The target is an SCP domain-containing protein from Hydrogenophaga: MVLPAGAEVRPEPGRTGSEPAAQDRCDLPAFRTTLLQAVNRARAASRVCGSQPMAAAPPLQWERRLFAAAQGHSADMARLDYMSHTGRDGRSVPQRVLAQGYPWSVVGENLAAGPQSVDEVVEGWLASPGHCVNLMKRDFAEVAVACVQRDGTTWGRYWTMVLGRE

The starting design is a minibinder of 87 residues: MSKEEKLKELKEMLREILTLLVFAYDDDIHDELFKEVIKQYKKIIDNGFDEKLLKNFVKAVRKFMKKHGGNGRIEAKIEELEEKFLK

Modelled complex:
Amino acid sequence: MVLPAGAEVRPEPGRTGSEPAAQDRCDLPAFRTTLLQAVNRARAASRVCGSQPMAAAPPLQWERRLFAAAQGHSADMARLDYMSHTGRDGRSVPQRVLAQGYPWSVVGENLAAGPQSVDEVVEGWLASPGHCVNLMKRDFAEVAVACVQRDGTTWGRYWTMVLGRE
Amino acid sequence: MSKEEKLKELKEMLREILTLLVFAYDDDIHDELFKEVIKQYKKIIDNGFDEKLLKNFVKAVRKFMKKHGGNGRIEAKIEELEEKFLK
């Protein structure tokens, strides 16, 4: 968003309801801790993703810039009621994390729409071969997950996991 | 179970089916048949329980799966939905 040149104008009063009920954690308690524990529990043992064996991988660390990228994309999907790795501005996950100042050497993204809990979304990703491979890759060191809820949309809850390594 | 409780259960089962479809067929969610599944889902959300609308939704899901490869877990959920609301 480009600010107008030469003027500092306060936002208009009363522009309060940008979106109803949308929350960046879908009202789930201990969101960061619960997500990180579920992801690292899955990575701690070898598993087969579809037909691809995946070795156990080191635990990931939560990363705030990956979270900002994930949150922005989940918010965009919820606001405009769509699901795609490509945002409505044409950006993909590498561009979104770079915009947050994360100088990635490798980056990945898992999406979901509809799951109502941490367990449901993580189990769903593990049961999907491509998402499972991303979650298990040893190349990543950091992760974040966002969930944005918007009533009245097709799925109600829009999840983005961003995985990375600097 | 009250009419409101039945409708809540119906909507939750439909959400579960849509969620499974997205996980299983995420490369195909822009297909015309998936758009038809979404259209039929929205009709139920907008109008509530209606036997014909539910049959149309089930038909749309099965047609989509026939084109893109069947899925036993999703089919089992459809059968559960049919047993609860169409029988």

The site on the target spans a strand (L111 to A113), helical residues (V121, G124, W125 and H131) and loops bearing D81, M83 to H85, G114, P115, S128, T154 and W155. The binder approaches it with its first two helices and the loop between them. All structures and effects described here are computed, not measured. Each design adds mutations to the template, the best binder so far, and is compared with it.

Design 1, R15W+Y41R, is predicted to bind the target far less tightly than the starting template. In helix 1 of the template, R15 forms a salt bridge with target E120 and a hydrogen bond to the G114 backbone, while Y41 in helix 2 only grazes target T154. Tryptophan cannot supply the positive charge, but the variant has no reliable placement, and neither mutation can be singled out.

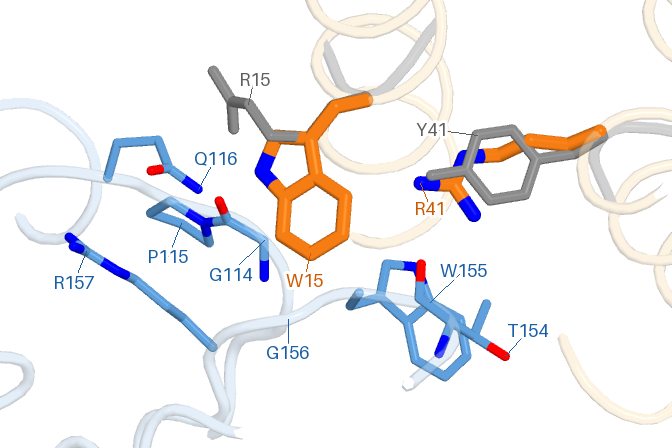
R15W+Y41R overlaid on the template's pose near target G114, Q116 and T154, with old side chains gray, new ones orange and target residues blue. These views use one predicted model apiece and draw its polar contacts as dashes; only those that persist from model to model count as bonds in the text.

Design 2 is F23T: a much worse binder, by prediction. F23, in helix 1, rests against target A112, P115, G124 and W125. With threonine there, the model finds no convincing complex. A small, polar side chain probably leaves this largely nonpolar pocket unfilled.

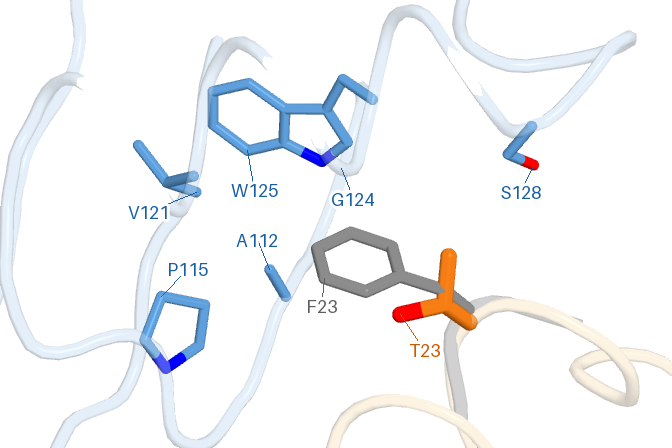
F23T overlaid on the template's pose among target A112, P115, G124 and W125.

For design 3, I29L+K35L, the model expects binding to rise sharply. Loop residue 29 lies against target M83 before and after, and residue 35 in helix 2 has no lasting contact in either form. The differences appear elsewhere: binder T19 gains a hydrogen bond to the target's A113 backbone, D26 gains one to H85, and V22 reaches A112. Meanwhile, binder R15 leaves target Q116 and E120, and I38 leaves T154. The pair may reseat the binder, and both mutations enter the template.

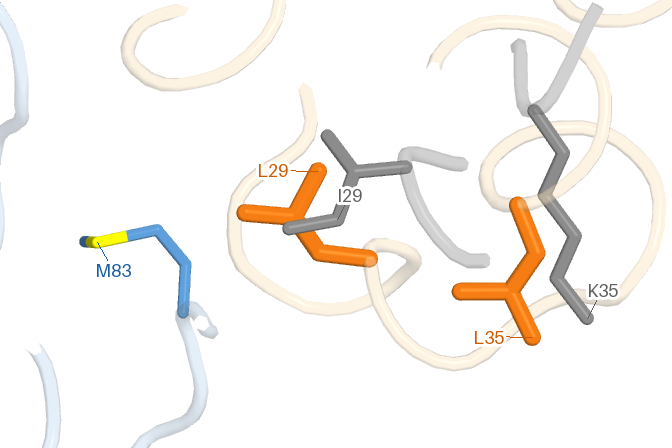
I29L+K35L, with target M83.

Design 4, R15F+F34L, is expected to bind far less tightly than this new template. R15 now lies against target W155 and hydrogen-bonds to its backbone, and F34 in helix 2 also touches W155. Phenylalanine cannot donate that bond, and leucine offers less surface than the ring it replaces. Either change could explain why the model cannot settle on a pose.

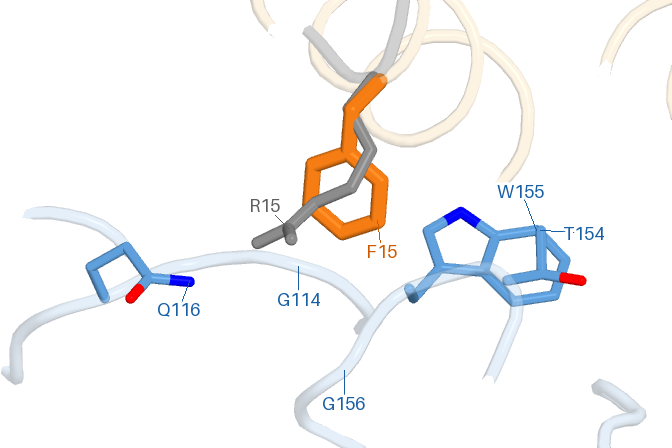
R15F overlaid on the template's pose near target G114, Q116 and W155.

Design 5 is T19S: no appreciable change in predicted binding. Serine keeps the hydrogen bond from helix 1 to the target's A113 backbone but loses threonine's contact with P115. The extra methyl group therefore seems dispensable. The template retains T19.

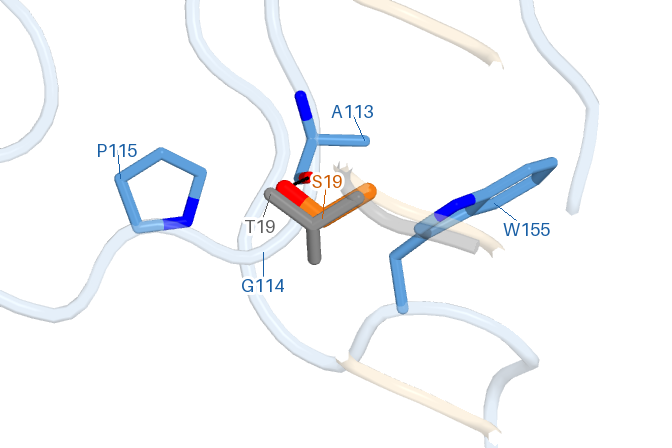
T19S beside target A113, G114 and P115.

For design 6, R15E+D26S, the model expects binding to fall steeply. In the template, loop residue D26 hydrogen-bonds to target H85 and H131, and R15 engages W155. The mutations shorten the first side chain and reverse the charge of the second. No dependable pose emerges to show which matters more.

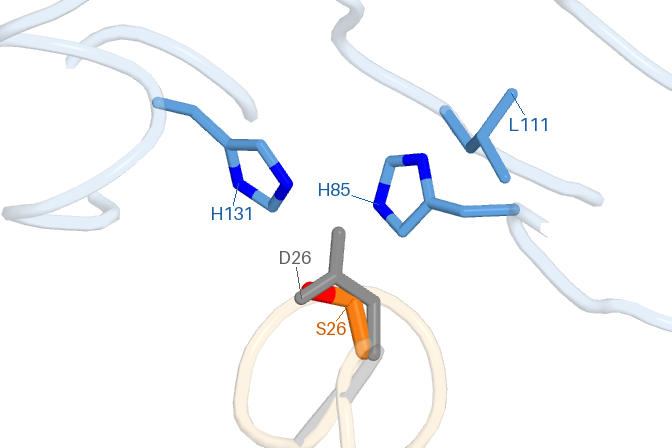
D26S overlaid on the template's pose near target H85, L111 and H131.

Design 7, T19S+H30D, is predicted to bind more tightly than the template. S19 again holds the target's A113 backbone. In the binder's loop, H30 has no persistent partner, whereas D30 accepts a hydrogen bond from target S84. Because T19S alone is neutral, the aspartate is the likely source of the gain. Both mutations are carried forward.

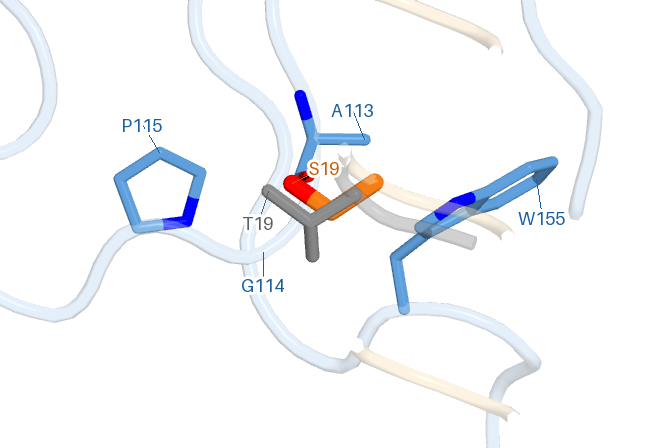
T19S with target A113, P115 and W155.

Design 8 is F64L: a better binder, as modelled. Position 64 lies in helix 3, and neither side chain makes lasting contact with the target. Binder L29 does gain a contact with target S84, so a shift in the binder's own packing is possible, but the contacts do not establish a cause. F64L joins the template.

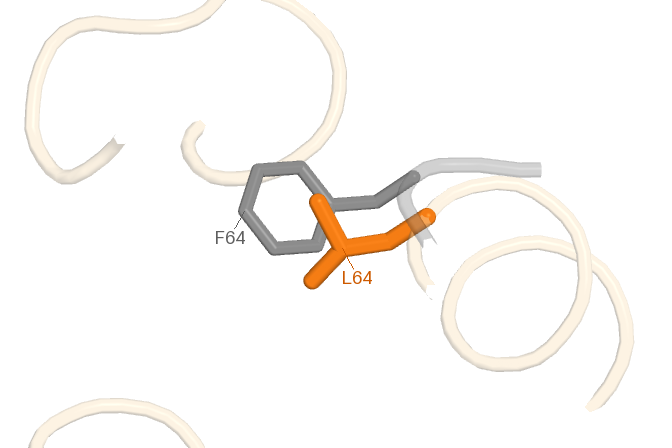
F64L, with no target residue near enough to draw.

For design 9, L18I+K42Y, the model expects a large fall in binding. In helix 1, isoleucine preserves leucine's packing and backbone hydrogen bond with target W155. In helix 2, K42 gives up a salt bridge with target D81, and the tyrosine instead touches and hydrogen-bonds to T154. The lost charge pair may outweigh these new contacts, although isoleucine, being branched close to the backbone, may also suit the helix less well.

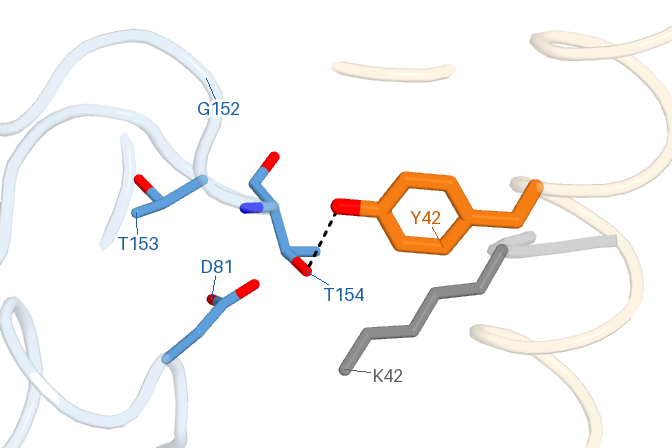
K42Y with target D81, T153 and T154.

Design 10, F23Y+D26V, is predicted to bind far less tightly than the template. Y23 keeps phenylalanine's pocket contacts and adds a hydrogen bond to the target's V121 backbone. V26 still touches target H85 and H131 but cannot hydrogen-bond to them. Leaving those histidines without a polar partner is a plausible cost, as is burying a hydroxyl in the pocket.

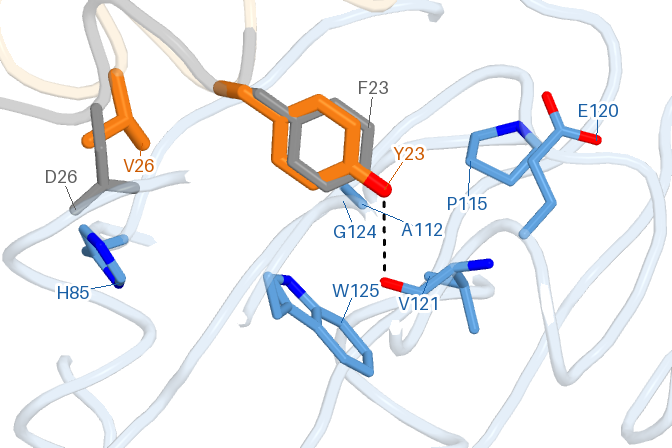
F23Y+D26V among target H85, A112, V121 and W125.

Design 11 is F23W+L29F: a much worse binder, in the model's estimate. The larger ring at 23 still meets target A112, P115 and G124 but loses W125. F29 touches target M83 and S84 as leucine does, yet the neighboring binder D30 loses its bond to S84. Extra bulk at either position may disturb the fit.

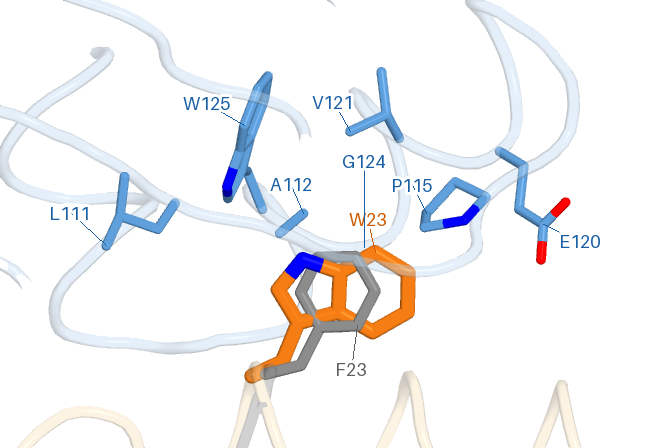
F23W among target A112, P115, G124 and W125.

For design 12, L18M+D26H, the model expects binding to fall. Methionine maintains the contacts with target W155, but H26 merely rests against H131, without aspartate's hydrogen bonds. Binder V22 also loses target M83, and L29 and D30 lose S84. Although binder R15 recovers its salt bridge with target E120, this apparently does not make up for the loosened loop.

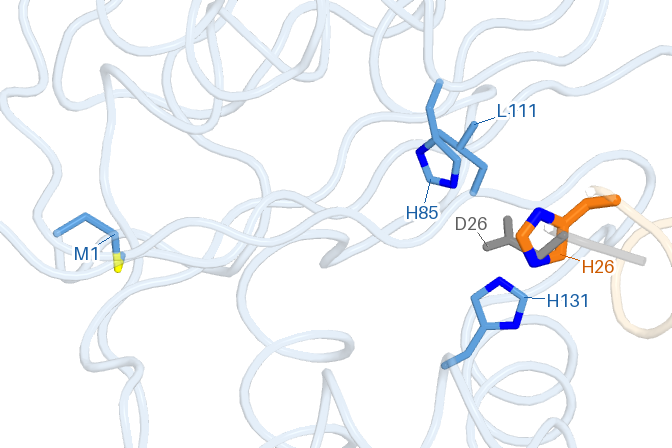
D26H near target H85, L111 and H131.

Design 13, L29K, is expected to bind less tightly than the template. Leucine covers target M83 and S84, whereas lysine finds no stable contact, and the bond from binder D30 to target S84 disappears as well. A charged side chain probably prefers water to the methionine surface, so the loop loses a nonpolar anchor.

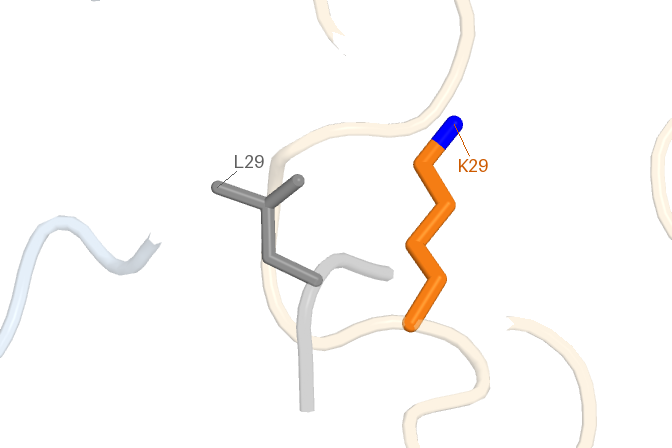
L29K, with the old binder overlaid on the new pose and no target residue near enough to draw.

Design 14 is L18Y+L29F: a far worse binder, by prediction. Aromatic rings replace the leucines that face target W155 and M83, and the resulting placement is too uncertain to interpret. F29 is compatible with a defined pose in design 11, which casts some suspicion on Y18, but neither mutation is tested alone.

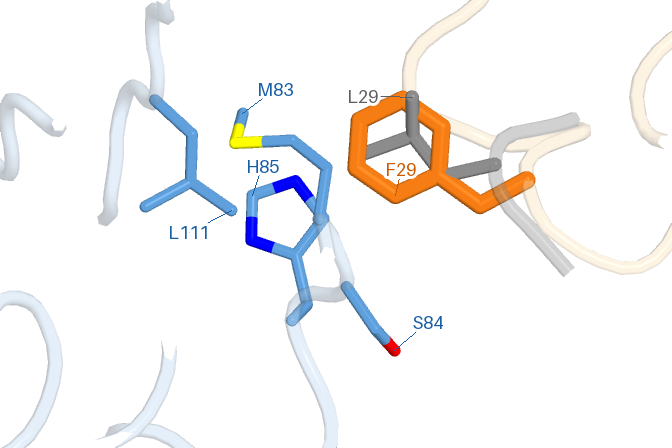
L29F near target M83, S84 and H85.

For design 15, D27K+L29M, the model expects binding to hold. Loop position 27 has no regular target partner with either charge, and M29 reproduces leucine's contacts with target M83 and S84. A flexible, nonpolar chain thus seems an adequate substitute. Binder R15 gains backbone hydrogen bonds to target T154 and W155 without evident benefit, and the template is unchanged.

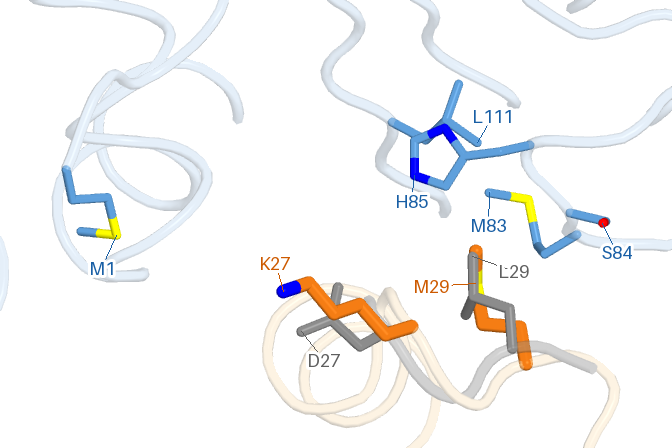
D27K+L29M near target M83, S84 and H85.

Design 16, S19W+D26S, is predicted to bind less tightly than the template. W19 spreads over target G114, P115 and E120 but forfeits the hydrogen bond to the A113 backbone. S26 keeps a bond to target H131 and loses H85. The added surface seems not to repay the missing polar contacts, though the cost cannot be divided between the mutations.

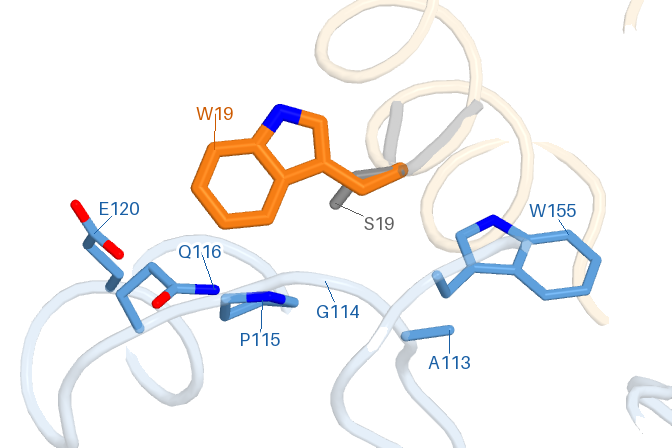
S19W beside target A113, G114, P115 and E120.

The best design overall is design 8, which carries T19S+I29L+H30D+K35L+F64L. It has a confidently modelled interface and is predicted to bind far better than the starting design.

Its sequence is: MSKEEKLKELKEMLREILSLLVFAYDDDLDDELFLEVIKQYKKIIDNGFDEKLLKNFVKAVRKLMKKHGGNGRIEAKIEELEEKFLK

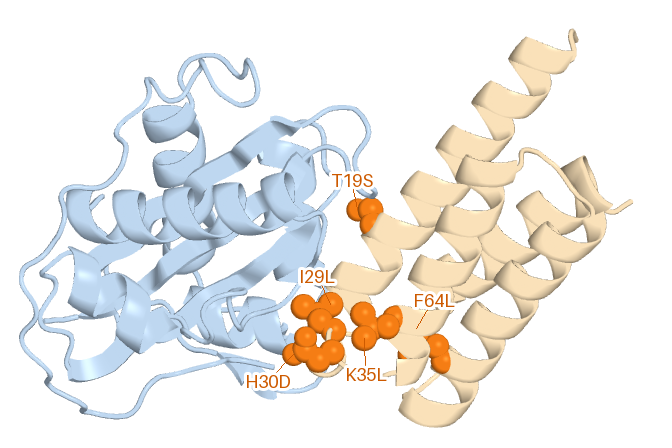
The final complex, with the target pale blue, the binder pale orange and side chains that differ from the start as orange spheres.

Against this target, the predictions favor nonpolar anchors of moderate size flanked by specific polar contacts. Binder F23 fills the pocket formed by target A112, P115, G124 and W125. Binder L18, V22, F34 and I38 gather around target W155, with Y41 against neighboring T154. Leucine or methionine at binder position 29 covers target M83. The favored polar groups are a small hydroxyl side chain at 19 for the target's A113 backbone, aspartate at 26 for H85 and H131, aspartate at 30 for S84, and lysine at 42 for D81. Leucines at binder positions 35 and 64 accompany predicted gains without steady target contact.

The clearest changes to avoid are a small polar residue at 23 and lysine at 29, each unfavorable by itself in the model. Larger rings at 18, 19, 23 or 29, and replacements of R15, D26 or K42, also accompany weaker predicted binding, but only in paired mutations, so each of these warnings is less certain.